# A nanobody against a BrnT family toxin

The nanobody covered a mixed surface on its target, a BrnT family toxin: β-strands bearing hydrophobic and aromatic side chains, an adjoining loop, and a helix studded with charges. No binding was measured, and every structure and outcome here is a computed prediction.

Target sequence: MAKARFEWDSEKDQDNQKKHGVSFASAQFSFTDPNRVIAEDLSHSGTEKRYYCFGRVRDGILTVRFTYRGQVIRIFGAGYWRKGRQIYEQENKIHKRASRKIKDRY

Starting nanobody: QVQLVESGGGLVQAGGSLRLSCAASGFTSRINSMAWFRRAPGKEREFVAAINWILDDTFYTDSVKGRFTISRDHAKNTVSLQMNSLRPEDTAVYYCATSLFRSAKRYWGQGTRVTVSA

The two are predicted to dock like this:
Amino acid sequence: MAKARFEWDSEKDQDNQKKHGVSFASAQFSFTDPNRVIAEDLSHSGTEKRYYCFGRVRDGILTVRFTYRGQVIRIFGAGYWRKGRQIYEQENKIHKRASRKIKDRY
Amino acid sequence: QVQLVESGGGLVQAGGSLRLSCAASGFTSRINSMAWFRRAPGKEREFVAAINWILDDTFYTDSVKGRFTISRDHAKNTVSLQMNSLRPEDTAVYYCATSLFRSAKRYWGQGTRVTVSA
């Protein structure tokens, strides 16, 4: 299994740490959460498609904003957003319920 | 297979209204959001409006704010675009798009033509 590769702008990382208390080095671990949720941000995707990853990092659900550059994940924002946590929890609640129904049939 | 089917396009005079609809089916995962894009003659496709399927948050490009309203029908898995106070510069083919959770792929409808005459 190939490991994901990450990149970011060091000045944006420093700004994110000042504003949100989150480093992009820490944010990359949201992609290791097996329950992570990824989706395209249609409203902010211009010529380059933009995405979020919602994943557990430490004690919370982190929202990570990123693009794909070939096989590389480029992080450009991260924070603990209430709306991102809500999406993560709702998607995983529905996912757990669907998995439970499949298991109950066996 | 994901299918998006637009309807409601047509010819209308400036100042008039149209309502576009997009019916979505065939999902492999849950819908994150749905959006409308448009392509005017000789131009690139541009974002118009989006709605998050779970949170109902909406976003609009500046040129349509106050005139266009995006909404979803919870019972029918449809998104609609109410277009009021139409202008000739709104003339375009309007495309429905969707973003699904756990997928990087964006899905497109076939488009519906809107023509606004002066």

Residues are numbered sequentially along each chain, without an antibody numbering scheme. All mutations were in the binder.

## Mutant 1

With serine 33 to isoleucine and arginine 102 to aspartate, the design ranked far lower than the start. Ser33 in CDR1 had only grazed the target, whereas Arg102 in CDR3 had hydrogen-bonded to target Asn92 and the backbone of Arg36 and Ile38. The mutant could not be placed reliably, and either mutation may have been responsible.

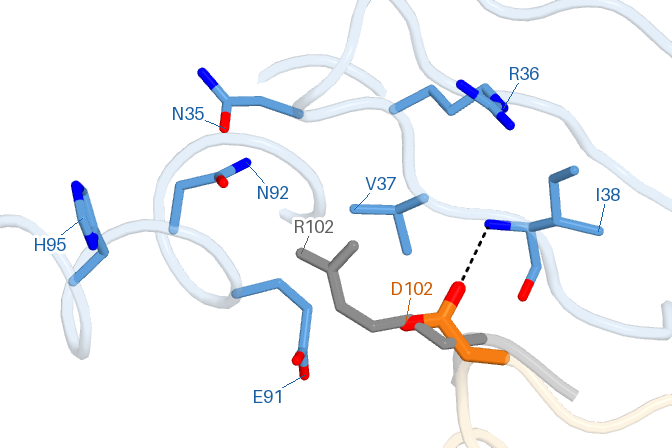
Arginine 102 to aspartate near target Arg36, Ile38 and Asn92, with the old side chain gray, the new one orange and target residues blue. In every panel, a dashed line is a polar contact in that particular model; the description keeps to bonds found in a majority of the models.

## Mutant 2

Aspartate 57 to tryptophan and alanine 104 to valine left predicted affinity about unchanged. In CDR2, Trp57 replaced a salt bridge to target Lys83 with packing. In CDR3, Val104 still lay against target Tyr51 and reached Tyr68, but lost a backbone hydrogen bond. Gains and losses may have cancelled, and the start remained the best design so far.

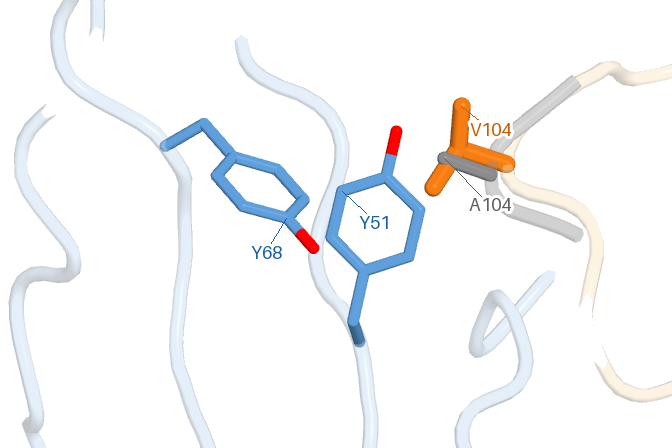
Alanine 104 to valine beside target Tyr51 and Tyr68.

## Mutant 3

Isoleucine 31 to threonine, leucine 100 to serine and serine 103 to lysine together lowered predicted affinity. The original residues had made little or no target contact, and no dependable complex emerged, so contacts did not explain the loss.

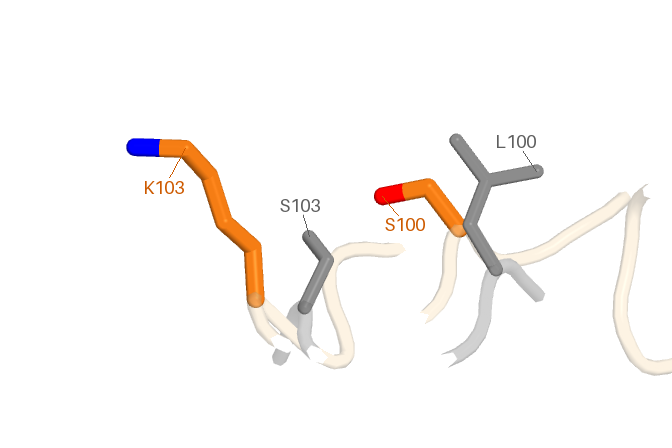
Leucine 100 to serine and serine 103 to lysine, overlaid on the earlier design's pose.

## Mutant 4

Combining threonine 98 to glutamate with arginine 106 to isoleucine made predicted affinity fall steeply. Arg106 had formed a salt bridge with target Glu40 and rested on Leu42, which binder Thr98 brushed. The new arrangement was uncertain, but removing a positive charge and adding a negative one plausibly suited this acidic patch poorly.

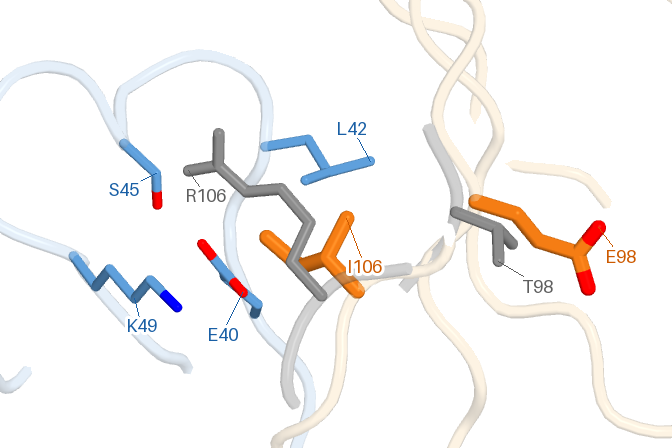
Arginine 106 to isoleucine and threonine 98 to glutamate near target Glu40, Leu42 and Lys49.

## Mutant 5

The mutant carrying serine 33 to arginine and arginine 106 to alanine was predicted to bind far more weakly. Its position on the target was unresolved. Alanine could not supply the salt bridge to target Glu40, and Arg33 may also have been too bulky.

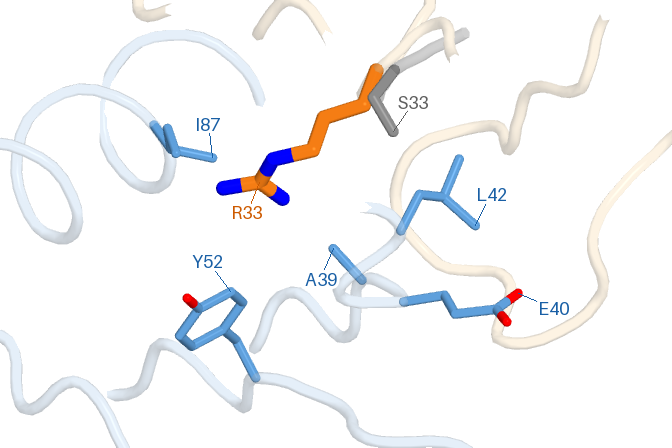
Serine 33 to arginine near target Glu40, Leu42 and Tyr52.

## Mutant 6

Leucine 55 to serine ranked level with the start and was not kept. Leu55 in CDR2 had lain across Lys83, Gln86 and Ile87 of the target helix, while serine reached only Lys83. New packing elsewhere, including binder Phe59 against target His44, may have compensated.

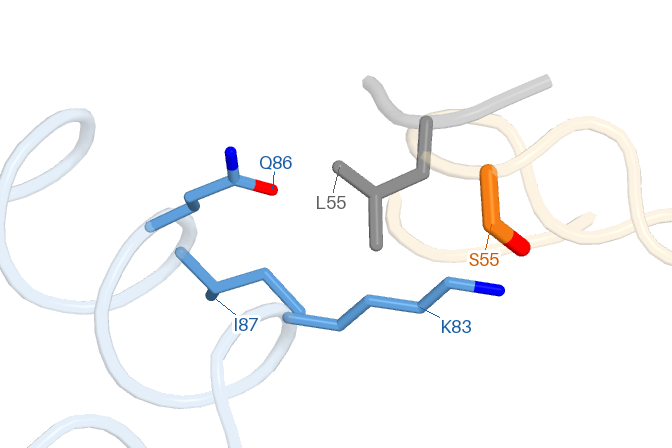
Leucine 55 to serine beside target Lys83, Gln86 and Ile87.

## Mutant 7

Alanine 35 to methionine, paired with aspartate 57 to serine, ranked far lower. Ala35 had sat against target Leu42, and Asp57 had paired with target Lys83. No reliable complex was predicted. Mutant 2 had tolerated losing that salt bridge, so crowding by Met35 seemed the likelier cause.

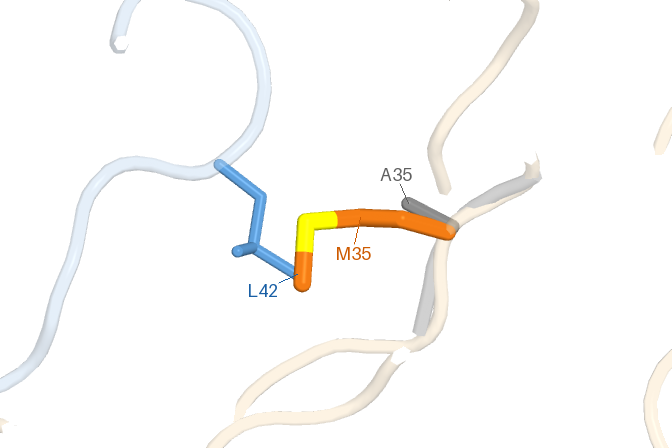
Alanine 35 to methionine beside target Leu42, overlaid on the earlier design's pose.

## Mutant 8

Alanine 35 to phenylalanine alone sharply reduced predicted affinity. The binder again had no clear placement. Alanine's methyl group had already reached target Leu42, suggesting that there was no room for a ring.

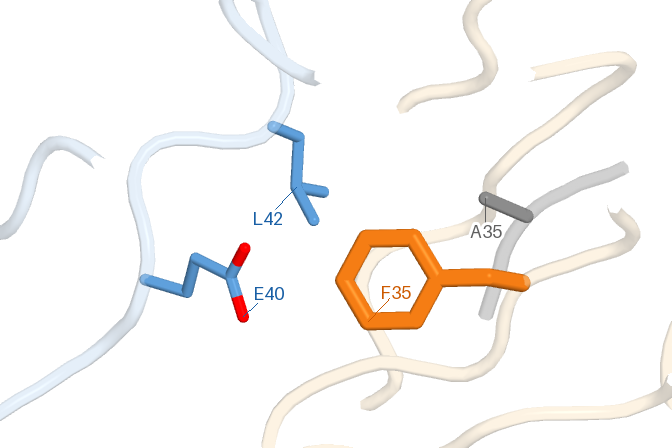
Alanine 35 to phenylalanine near target Glu40 and Leu42.

## Mutant 9

Asparagine 52 to glutamate was predicted to bind more tightly and became the best design so far. Asn52 in CDR2 had hardly reached target Ile87, whereas Glu52 formed a salt bridge with target Lys83. That pairing apparently outweighed the like charge of nearby target Asp41 and the loss of contacts from binder Leu55 to Ile87 and binder Ala104 to Tyr51.

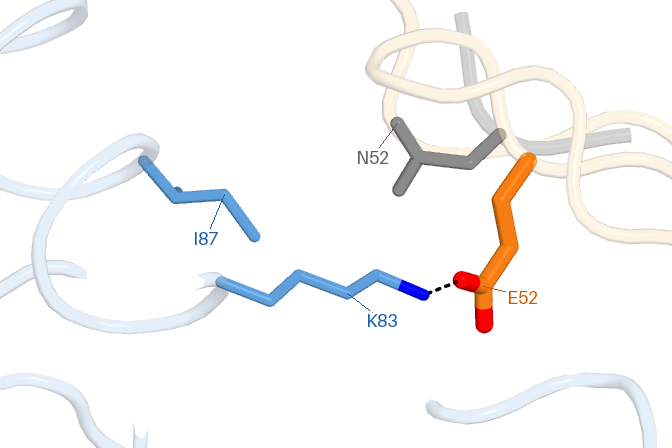
Asparagine 52 to glutamate near target Lys83 and Ile87.

## Mutant 10

Adding aspartate 57 to serine and phenylalanine 101 to isoleucine to the Glu52 design caused a large fall in predicted affinity. Phe101 had spanned target Val37 and Ala39 on a strand and Ile87 and Glu91 on the helix. A shorter, branched residue may have fitted poorly, but Asp57's charge was also gone, and the modelled complex was too uncertain to interpret.

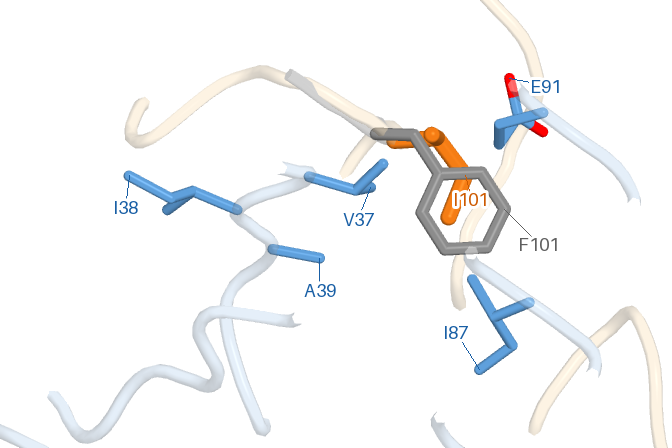
Phenylalanine 101 to isoleucine among target Val37, Ala39, Ile87 and Glu91.

## Mutant 11

Asparagine 32 to phenylalanine, phenylalanine 101 to proline and alanine 104 to leucine together ranked far lower. Phe32 reached target Ile87 but gave up a hydrogen bond to the Glu40 backbone, and Leu104 met target Tyr51 and Tyr68. Pro101 retained only target Glu91, and binder Arg30 and Glu52 lost their salt bridges. Proline may have distorted CDR3, though its effect was not isolated.

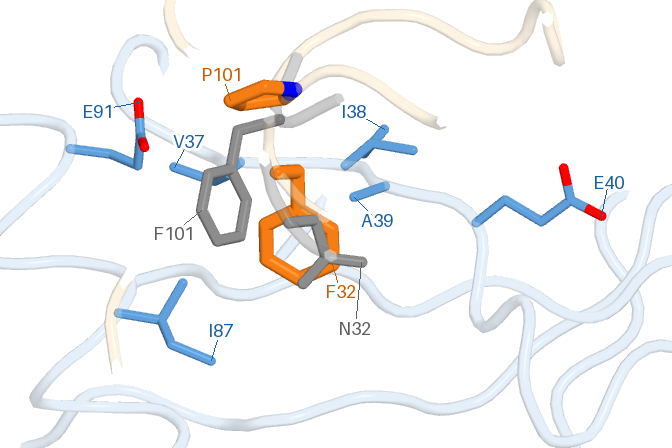
Phenylalanine 101 to proline and asparagine 32 to phenylalanine near target Val37, Ala39, Ile87 and Glu91.

## Mutant 12

With asparagine 32 to tyrosine, leucine 55 to serine and alanine 104 to leucine, predicted affinity rose, and all three were carried forward. Tyr32 traded the hydrogen bond to the target backbone for broader packing over Ala39, Glu40 and Tyr52. Leu104 lay against target Tyr51 and Tyr68, while Ser55 only skimmed target Lys83. Fuller coverage of the strands was a plausible source of the shared gain.

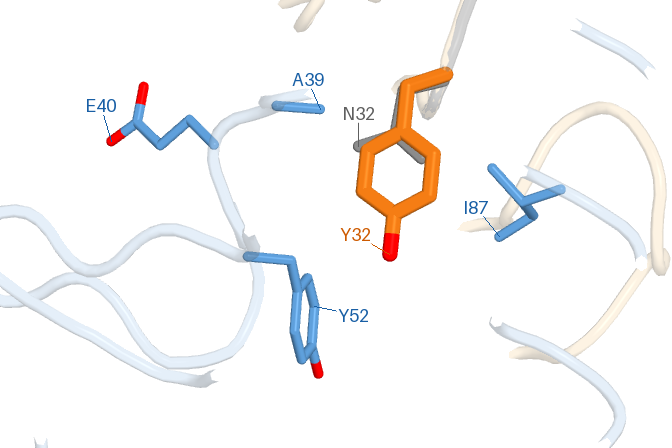
Asparagine 32 to tyrosine beside target Ala39, Glu40 and Tyr52.

## Mutant 13

Arginine 30 to phenylalanine ranked lower than mutant 12. The ring found target Ile94 and Ala98 but abandoned the salt bridge to Glu91. Although binder Arg102 paired with Glu91 instead, this apparently did not make up the loss.

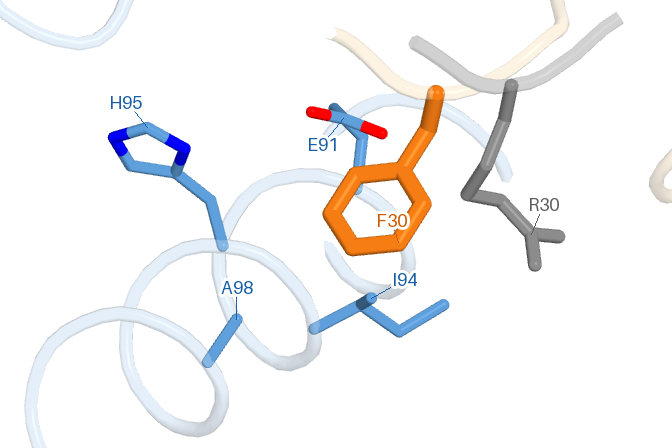
Arginine 30 to phenylalanine near target Glu91, Ile94 and Ala98.

## Mutant 14

Glutamate 52 to alanine with arginine 102 to methionine was predicted to bind much worse. Ala52 lost the salt bridge to target Lys83. Met102 preserved packing on target Val37 and backbone pairing with Ile38, but lost hydrogen bonds to Arg36, Glu91 and Asn92. Both sets of polar contacts may have mattered.

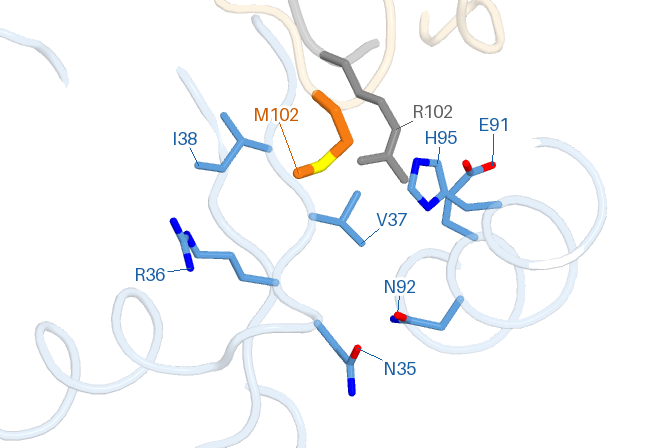
Arginine 102 to methionine near target Arg36, Val37, Ile38, Glu91 and Asn92.

## Mutant 15

Serine 55 to tyrosine with phenylalanine 101 to methionine ranked higher, replacing mutant 12 as the best design so far. Tyr55 settled against target Lys83, and Met101 kept phenylalanine's contacts with target Val37, Ile87 and Glu91. Binder Tyr32 left target Glu40 for Phe54 and Ile87. Flexible methionine may have made room for that shift, but neither mutation was tested alone.

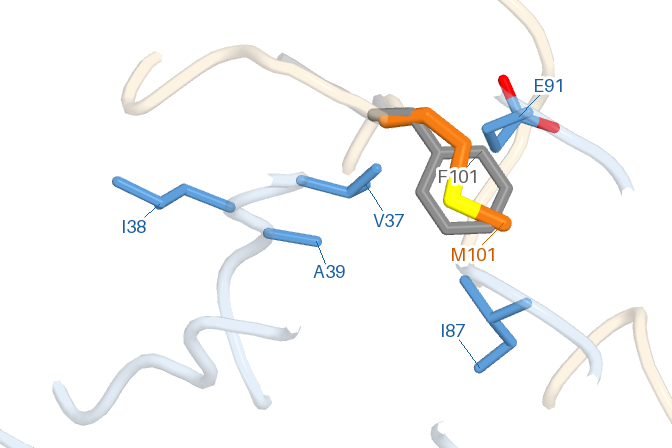
Phenylalanine 101 to methionine among target Val37, Ile87 and Glu91.

## Mutant 16

After serine 33 to tyrosine, predicted affinity fell far below that of mutant 15. Where serine had made only glancing contact, tyrosine hydrogen-bonded to target Asp41 and lay along the loop through Ser43. However, binder Tyr32 lost target Phe54 and Ile87, and framework Phe47 lost target Leu42. The added bulk seemed to displace more valuable packing.

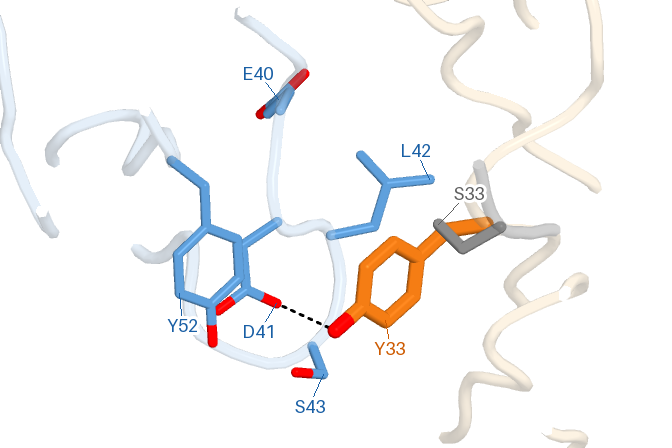
Serine 33 to tyrosine beside target Asp41, Leu42 and Ser43.

## Mutant 17

Isoleucine 54 to glutamine and leucine 100 to tyrosine gave a design predicted to bind more weakly. Ile54 had rested on target Lys83, Gln86 and Ile87, whereas polar Gln54 merely brushed target Gln90. Position 100 stayed peripheral, so lost packing on the helix was the more evident explanation.

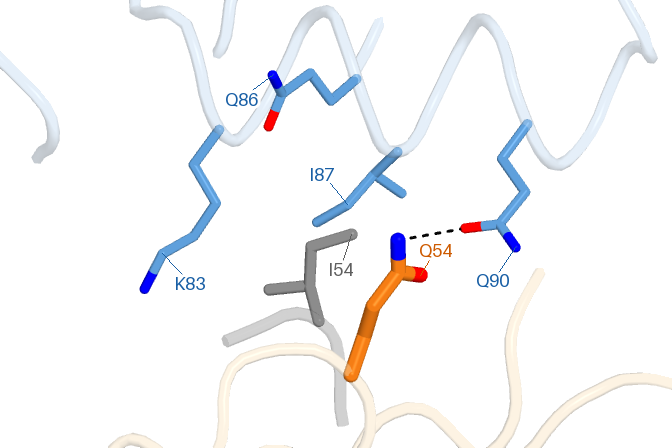
Isoleucine 54 to glutamine near target Lys83, Gln86, Ile87 and Gln90.

## Mutant 18

Tyrosine 32 to lysine plus leucine 104 to glutamate ranked lower. Lys32 held target Ala39 and Tyr52 but lost Phe54 and Ile87, and binder Glu52's salt bridge disappeared. Glu104 gained a hydrogen bond to target Tyr68, yet placing charges against these largely nonpolar patches probably cost more than it returned.

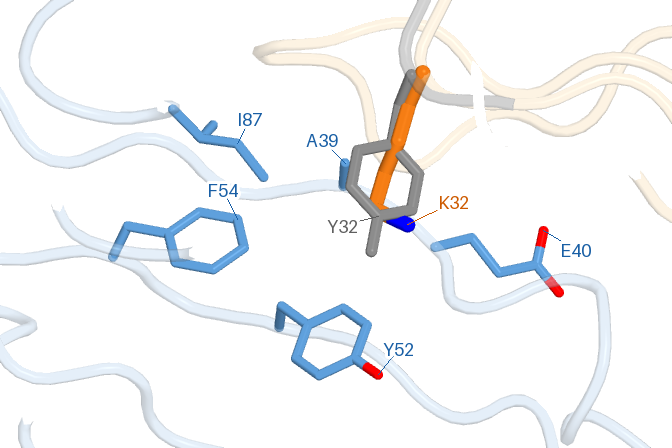
Tyrosine 32 to lysine among target Ala39, Tyr52, Phe54 and Ile87.

## Mutant 19

Tyrosine 32 to alanine made predicted affinity drop sharply. Alanine scarcely reached target Ala39 and lost Tyr52, Phe54 and Ile87 altogether. This single mutation gave the clearest evidence that filling this hydrophobic site mattered.

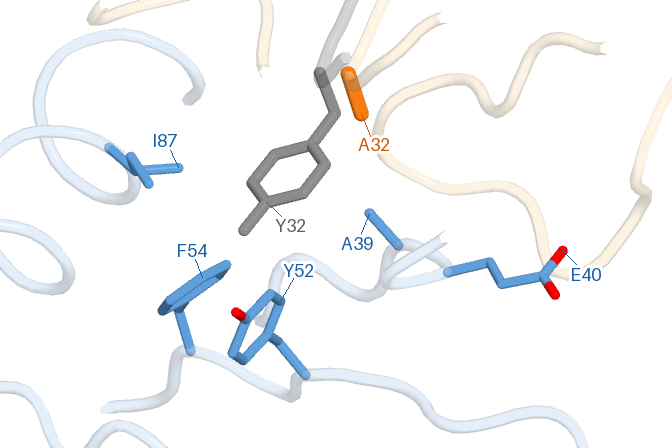
Tyrosine 32 to alanine among target Ala39, Tyr52, Phe54 and Ile87.

## What the target wants from a binder

Mutant 15 was the best overall and ranked far higher than the start, from which it differed by Tyr32, Glu52, Tyr55, Met101 and Leu104. Its interface was predicted with confidence.

Final nanobody: QVQLVESGGGLVQAGGSLRLSCAASGFTSRIYSMAWFRRAPGKEREFVAAIEWIYDDTFYTDSVKGRFTISRDHAKNTVSLQMNSLRPEDTAVYYCATSLMRSLKRYWGQGTRVTVSA

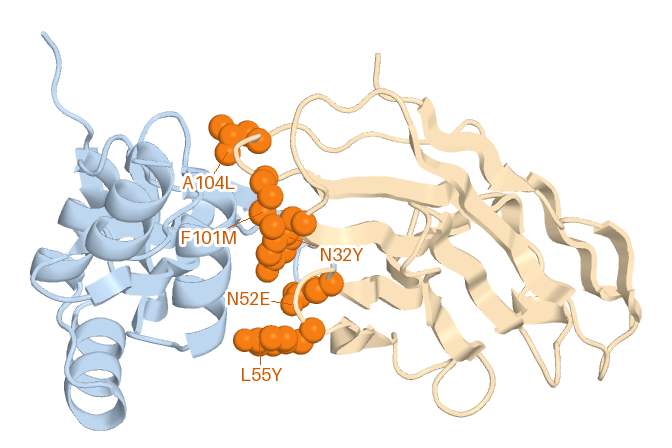
The final complex, with the target pale blue, the binder pale orange and side chains that differ from the start as orange spheres.

The predictions favored hydrophobic packing between the target's strands and helix, with tyrosine at binder position 32 and a long nonpolar residue such as methionine at 101. Binder Ile54 extended this onto the helix, and Leu104 covered target Tyr51 and Tyr68, though their separate contributions were untested.

Around that core, the predictions favored complementary charges: binder Glu52 with target Lys83, Arg30 with target Glu91 and, less certainly, Arg106 with target Glu40. Binder Arg102 supplied hydrogen bonds along the strand edge and to the helix, while position 55 accepted varied side chains.

The changes to avoid, by these predictions, were removing those charges, shrinking residue 32, and enlarging Ser33 or Ala35. Both faced the target loop around Leu42, where small side chains appeared to leave room for the rest of the interface to close.